Interviewer: The target is the iron donor protein CyaY from Pseudomonadota: MIESDFLQLTEKTFEEAEAFADANYPNSDSYREGNVLTIELEDGPSVVINRQEAMQEMWLAAPSGGFHFKHDADGSLRCTRDGVLFETYLQRALEGR

The starting nanobody, numbered sequentially along its chain, is: QVQLVESGGGLVQPGGSLRLSCAASGFTISDAHMYWVRQAPGKGPEWLSHMVAYTGATKYTDSVKGRFTISRDNAKNTLYLQMNSLKPDDTAVYYCVALILGGNFGYYWGQGTQVTVSS

Modelled complex:
């Protein structure tokens, strides 16, 4: 993937993750610092999304584990281990799963 | 490699105090989100307190606000939990947990230290 396309797609992914947290977890605090988006849940752990520019991956950390994502041929962001969508993993992480 | 070692647990009477320590190695404690988590028998984990990476801003769950204080000593690379006004319901294994943001990205758990509050 061209680096500029990766950065554009992942910027949109960051924005969508923030919007999802704001809409569904209104007492959460989200903040972005460079390639790192932190979503702090009320009275719970943080979920962190880290953009790995050199690998062209998005990484997600939750208490349940760490997960790596790459874009497939149709532009969907999928877990490198099981092919599940990033959005599904984000929802699970925020639900405490 | 990343290591978290808790200490300071033990048996204490209701109303007593304990100070837990968590010695961190393999990363700089101020570069991570640091947590105290407890787990009582037969219950899920309870995330008690959080110290935010870099800024050191602190957060507490309602059950411990005003009784527990999270702090860190960056020179010793050590996290603390001061526990006052202890109650039998505070009986649990207490874990130090790090969310490392840079190299070694991810969650790391200490082995835990037992706190027992009983007459």
């Amino acid at each position: 993937m061209i680096e500029s396309d990766f950065l554009q797609l992942t910027e949109k992914t960051f924005e969508e993750a923030e919007a999802f947290a704001d809409a569904n977890y209104p007492n959460s605090d989200s903040y972005r610092e460079g390639n790192v988006l932190t979503i702090e849940l009320e009275d719970g752990p943080s979920v962190v999304i880290n953009r790995q520019e050199a690998m062209q991956e998005m990484w997600l950390a939750a208490p349940s584990g760490g997960f790596h994502f790459k874009h497939d041929a149709d532009g969907s962001l999928r877990c490198t281990r099981d092919g599940v969508l990033f959005e599904t993993y984000l929802q699970r992480a925020l639900e405490g799963r | 490699q990343v290591q978290l070692v808790e200490s300071g647990g033990g048996l204490v009477q209701p109303g007593g105090s304990l100070r837990l320590s968590c010695a961190a190695s393999g990363f700089t404690i101020s570069d991570a989100h640091m947590y105290w988590v407890r787990q009582a028998p037969g219950k899920g984990p309870e995330w008690l307190s959080h110290m935010v990476a870099y800024t050191g801003a602190t957060k507490y769950t309602d059950s411990v606000k005003g009784r527990f204080t999270i702090s860190r000593d960056n020179a010793k690379n050590t996290l603390y939990l001061q526990m006052n006004s202890l109650k039998p319901d505070d009986t649990a294994v207490y874990y130090c947990v790090a969310l490392i943001l840079g190299g070694n990205f991810g969650y790391y758990w200490g082995q835990g230290t037992q706190v027992t509050v009983s007459s």

Designer: All structures and binding effects here are computed, not observed.

Interviewer: What is the impact of Y107A on binding strength?

Designer: Predicted strength drops sharply. Tyr107, in the binder's CDR3 loop, hydrogen-bonds to the backbone of target Ser46 and rests against Ala61, Ala62 and Pro63. With alanine, no reliable binding arrangement emerges, probably because a methyl group can do neither job.

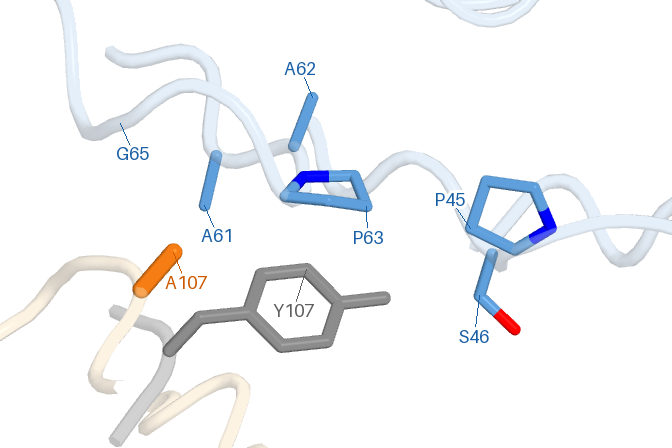
Y107A near target Ser46, Ala61 and Pro63, with the old side chain gray, the new one orange and target residues blue. Here and below, any dashes link polar atoms that lie close in one sampled model; the text goes by what most predictions agree on, which may be fewer bonds.

Interviewer: What happens if we go with Y54F?

Designer: Predicted binding is roughly unchanged. Neither ring at this CDR2 position keeps steady contact with the target, so the hydroxyl seems dispensable here. The starting design remains the incumbent, our best so far.

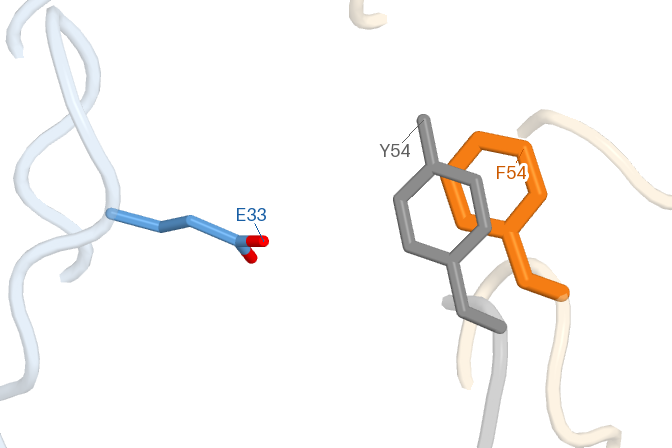
Y54F beside target Glu33.

Interviewer: Does the binder attach better after F105Y?

Designer: No, it is predicted to attach far less well. Phe105 in CDR3 lies against target Val48, Asn50, Trp59 and Ala61, while the tyrosine variant has no dependable placement. This largely nonpolar patch may lack room or a partner for the hydroxyl.

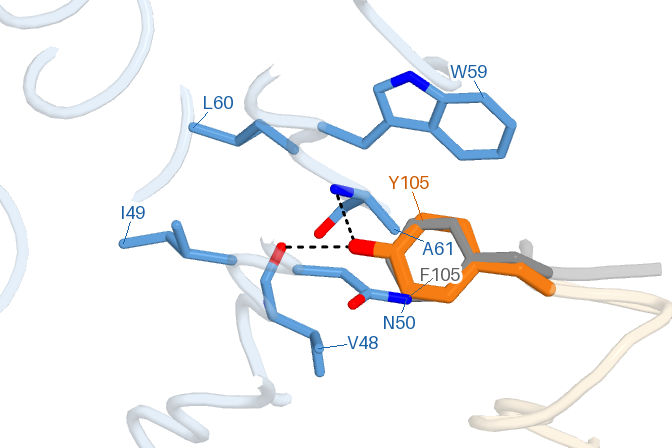
F105Y among target Val48, Asn50, Trp59 and Ala61.

Interviewer: And the effect of F105A?

Designer: Computed strength falls steeply, and the complex is again uncertain. Alanine is nonpolar, but presumably too small to cover the patch from target Val48 to Trp59.

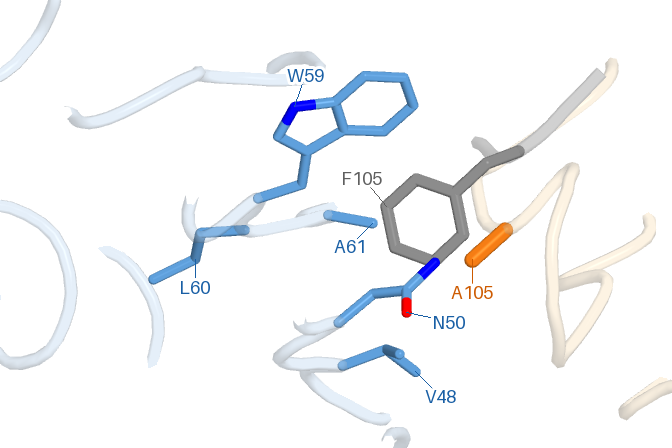
F105A facing target Val48, Trp59 and Ala61.

Interviewer: What happens with Y35S+L101R+Y107I?

Designer: Predicted binding gets much weaker, with no trustworthy arrangement. In the incumbent, CDR1's Tyr35 touches target Pro45 and hydrogen-bonds to Ser46, while CDR3's Leu101 leans on target Val48. This round removes the rings at binder positions 35 and 107 and puts a charge by that valine, so no single change can take the blame.

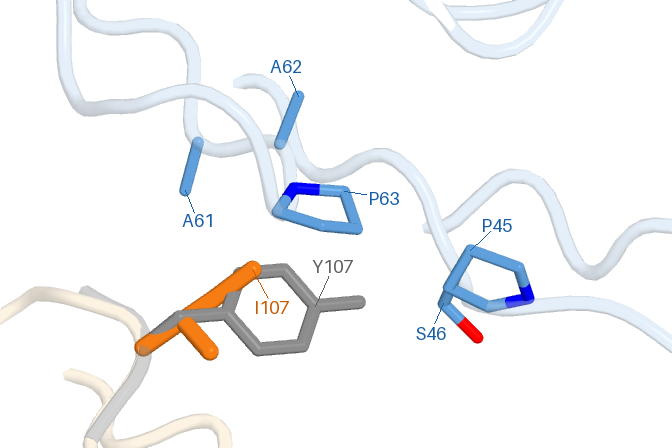
Y107I, overlaid on the earlier design's pose, near target Pro45, Ser46 and Pro63.

Interviewer: Does V52S make it attach better?

Designer: No, less well, according to the prediction. Val52 in CDR2 grazes target Tyr31 and Glu40, and serine keeps no steady contact. Binder Tyr54 gains contact with target Tyr31 and Glu33 and a hydrogen bond to Thr38, but apparently that does not compensate.

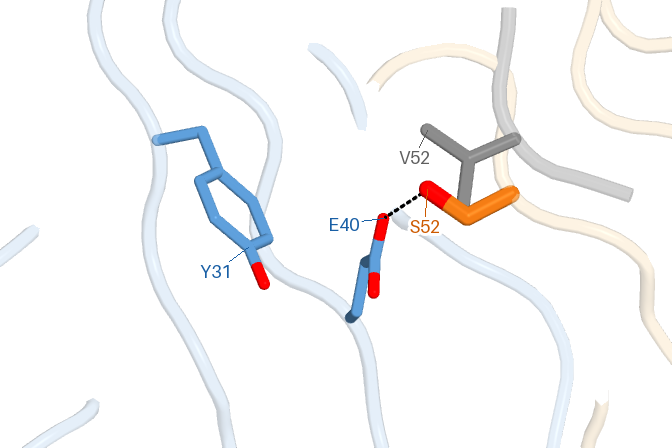
V52S near target Tyr31 and Glu40.

Interviewer: How does V52I affect binding strength?

Designer: Predicted strength increases, making this the incumbent. Isoleucine still only brushes target Tyr31 and Glu40. Elsewhere, binder His33 gains a hydrogen bond to target Thr38, and Leu101's backbone gains one to target Asn50, while binder Tyr35 loses its packing against target Pro45. The benefit may come from slightly reseating the interface.

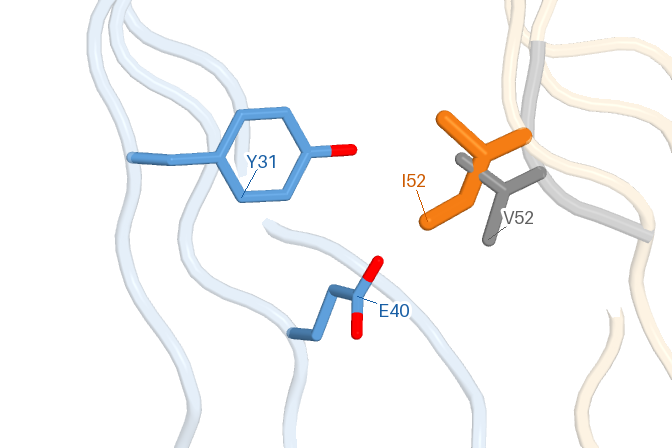
V52I near target Tyr31 and Glu40.

Interviewer: What if we go with L101K?

Designer: Modelled binding gets far weaker, and the binder has no reliable placement. Leu101 covers target Val48 and bonds through its backbone to Asn50. Lysine has the same backbone, so the likely trouble is a charged side chain against a nonpolar one.

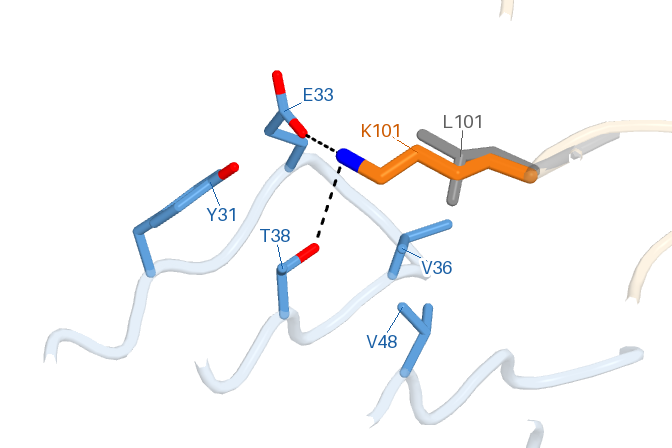
L101K near target Val36, Thr38 and Val48.

Interviewer: Is attachment better after Y35S+I52M+F105N?

Designer: No, it is predicted to be much poorer, with no convincing complex. The changes replace Tyr35, which bonds to target Ser46, the lightly touching Ile52, and Phe105, which here also reaches target Leu60. Given earlier rounds, losing Phe105 could suffice, but the effects are not separated.

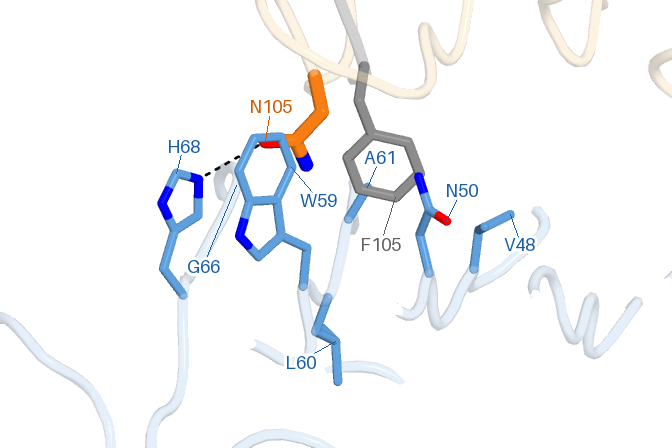
F105N facing target Val48, Asn50, Trp59 and Leu60.

Interviewer: What is the impact of A57K+I100T+G103E?

Designer: Predicted strength is about the same, and the incumbent stays. Binder position 57 in CDR2 and positions 100 and 103 in CDR3 make no steady target contact before or after, which probably explains why the new charges are tolerated.

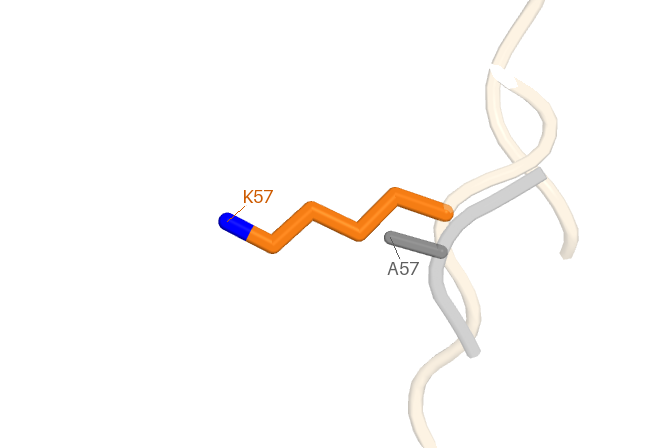
A57K, with no target residue close enough to be drawn.

Interviewer: What happens with Y54L?

Designer: Predicted binding gets weaker. Binder Tyr54 now skims target Glu33, and leucine loses that touch. Since phenylalanine was tolerated earlier, a ring may matter, though so faint a contact explains little.

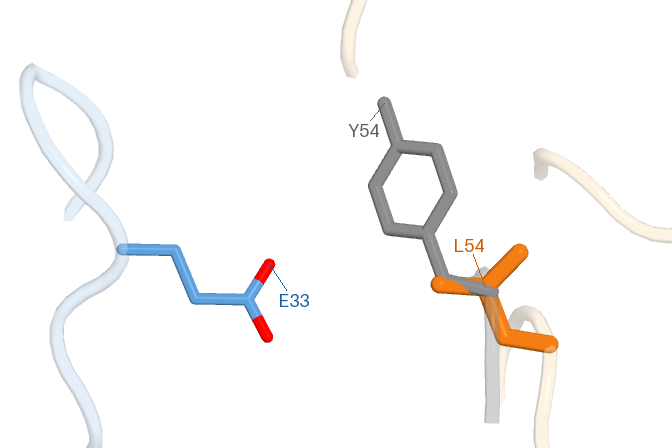
Y54L beside target Glu33.

Interviewer: Does F105A improve attachment in the present incumbent?

Designer: No, computed attachment is far poorer, without a dependable arrangement. Ile52 apparently cannot make up for removing the ring that covers target Val48, Asn50, Trp59, Leu60 and Ala61.

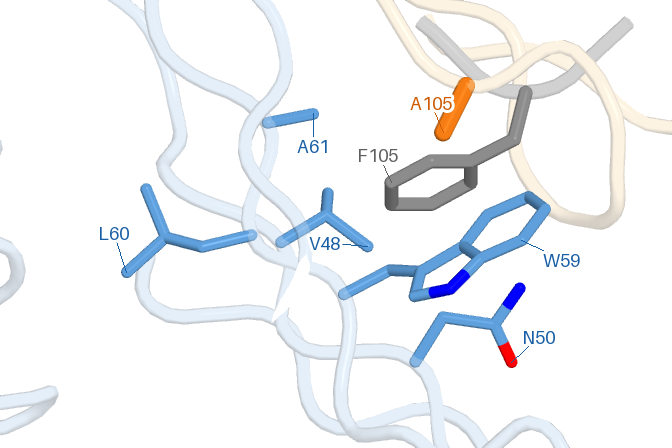
F105A facing target Val48, Trp59 and Leu60.

Interviewer: What does H33E do to binding strength?

Designer: Predicted strength increases, and this becomes the incumbent. In CDR1, histidine's hydrogen bond to target Thr38 gives way to glutamate's bond to Ser46. Binder Tyr35 and Tyr107 both settle against target Pro45, while Leu101 loses its bond to target Asn50 and Phe105 its contact with target Leu60. The glutamate also sits near target Glu40, which should repel it, so the contacts only partly explain the gain.

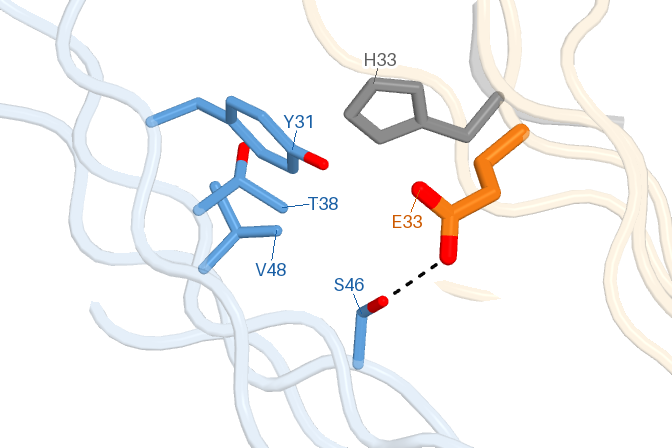
H33E near target Tyr31, Thr38 and Ser46.

Interviewer: And if we go with E33L+Y35F+I52N?

Designer: Predicted binding improves, so all three are carried forward. Leu33 removes the like-charge pairing and lightly touches target Tyr31, Thr38, Glu40 and Ser46. Phe35 stays against target Pro45 but, like Leu33, gives up hydrogen bonding to Ser46. Asn52 forms a hydrogen bond to target Tyr31.

Elsewhere, binder Tyr54 meets target Tyr31 and Glu33, and binder Leu99 meets target Ser46. Some packing goes too: binder Lys59 against target Glu40, and binder Tyr107 against target Pro45. Charge relief and the new bond are plausible contributors, but the credit belongs to the set.

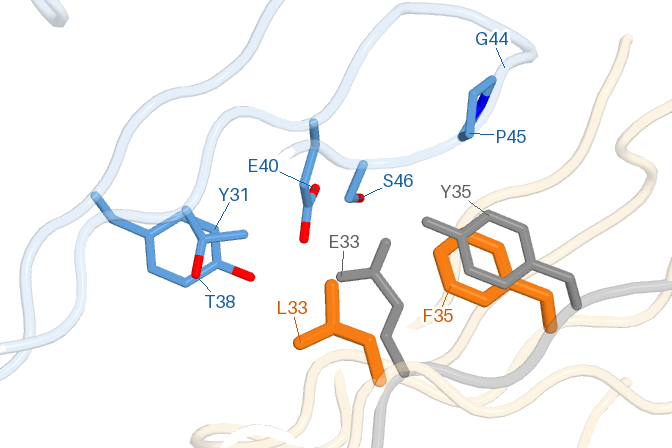
E33L+Y35F near target Tyr31, Glu40, Pro45 and Ser46.

Interviewer: Does it attach better after F105G?

Designer: No, far less well in the model. Glycine keeps none of the ring's contacts around target Val48 and Trp59. Binder Leu33 presses closer to target Thr38 and Glu40, but Phe35 leaves target Pro45, binder His50 stops packing against target Glu40, and binder Lys59 loses its salt bridge to that glutamate. The ring seems to steady distant parts of the interface.

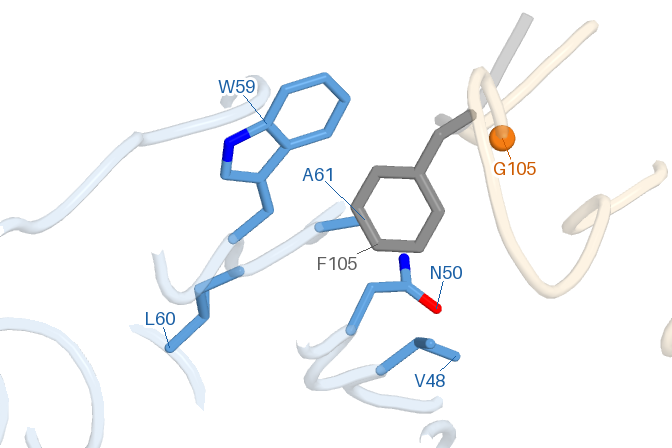
F105G facing target Val48, Asn50, Trp59 and Ala61.

Interviewer: What is the effect of N52Y?

Designer: Predicted strength decreases. Tyrosine trades asparagine's hydrogen bond to target Tyr31 for a bond and packing with Glu40. Binder Tyr54 also loses contact with target Tyr31 and Glu33, so the bulky ring may be displacing its neighbor.

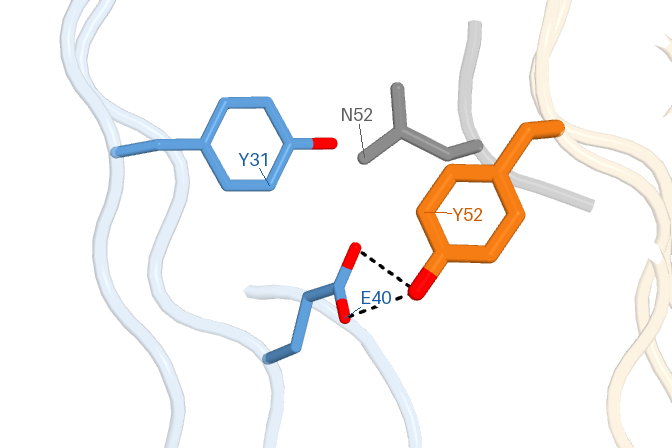
N52Y near target Tyr31 and Glu40.

Interviewer: What happens with L33V+N52D+G106L?

Designer: Predicted binding gets much weaker, with no reliable placement. Valine shortens the lightly touching Leu33, aspartate puts a negative charge on the partner of target Tyr31, near acidic Glu40, and leucine adds bulk where CDR3's Gly106 grazes target Ala61. Any of these could contribute.

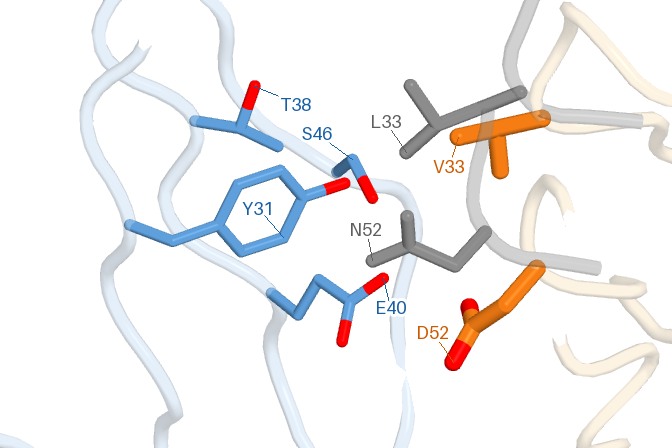
N52D and L33V near target Tyr31, Thr38, Glu40 and Ser46.

Interviewer: Which design comes out best overall?

Designer: The one carrying H33L+Y35F+V52N relative to the start. Its predicted binding is far better, and its interface is modelled with confidence: QVQLVESGGGLVQPGGSLRLSCAASGFTISDALMFWVRQAPGKGPEWLSHMNAYTGATKYTDSVKGRFTISRDNAKNTLYLQMNSLKPDDTAVYYCVALILGGNFGYYWGQGTQVTVSS

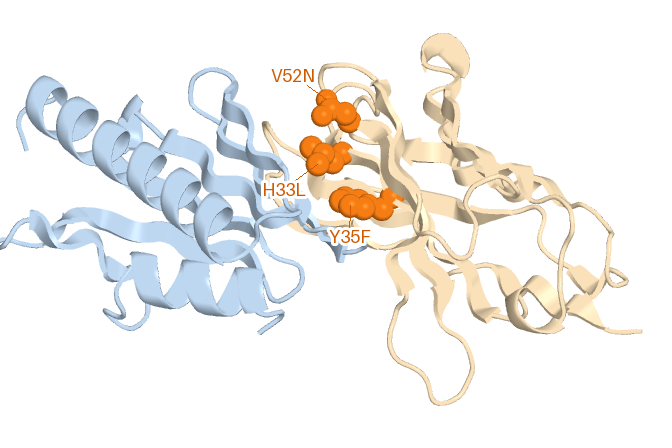
The final complex, with the target pale blue, the binder pale orange and side chains that differ from the start as orange spheres.

Interviewer: What does this target want from a binder?

Designer: The predictions favor nonpolar and aromatic cover for its exposed strands. In CDR3, that means Phe105 over target Val48, Trp59 and Ala61, leucines at 99 and 101 against target Val48, and Tyr107 bonding to target Ser46's backbone beside Pro63. Binder Phe35 and framework Trp47 cover target Pro45.

Along the more polar side, they favor complementary partners: binder His50 bonding to target Glu40, and binder Lys59 forming salt bridges with target Asp29 and Glu40, though neither was varied. Asn52 bonding to target Tyr31 works in combination with Leu33 and Phe35, and a ring at binder position 54 appears useful.

They disfavor shrinking Phe105 or adding a hydroxyl to it, stripping Tyr107's ring, putting lysine at 101, and using serine or tyrosine at 52. Binder positions 57, 100 and 103 tolerate the polar changes tried together, with no predicted gain.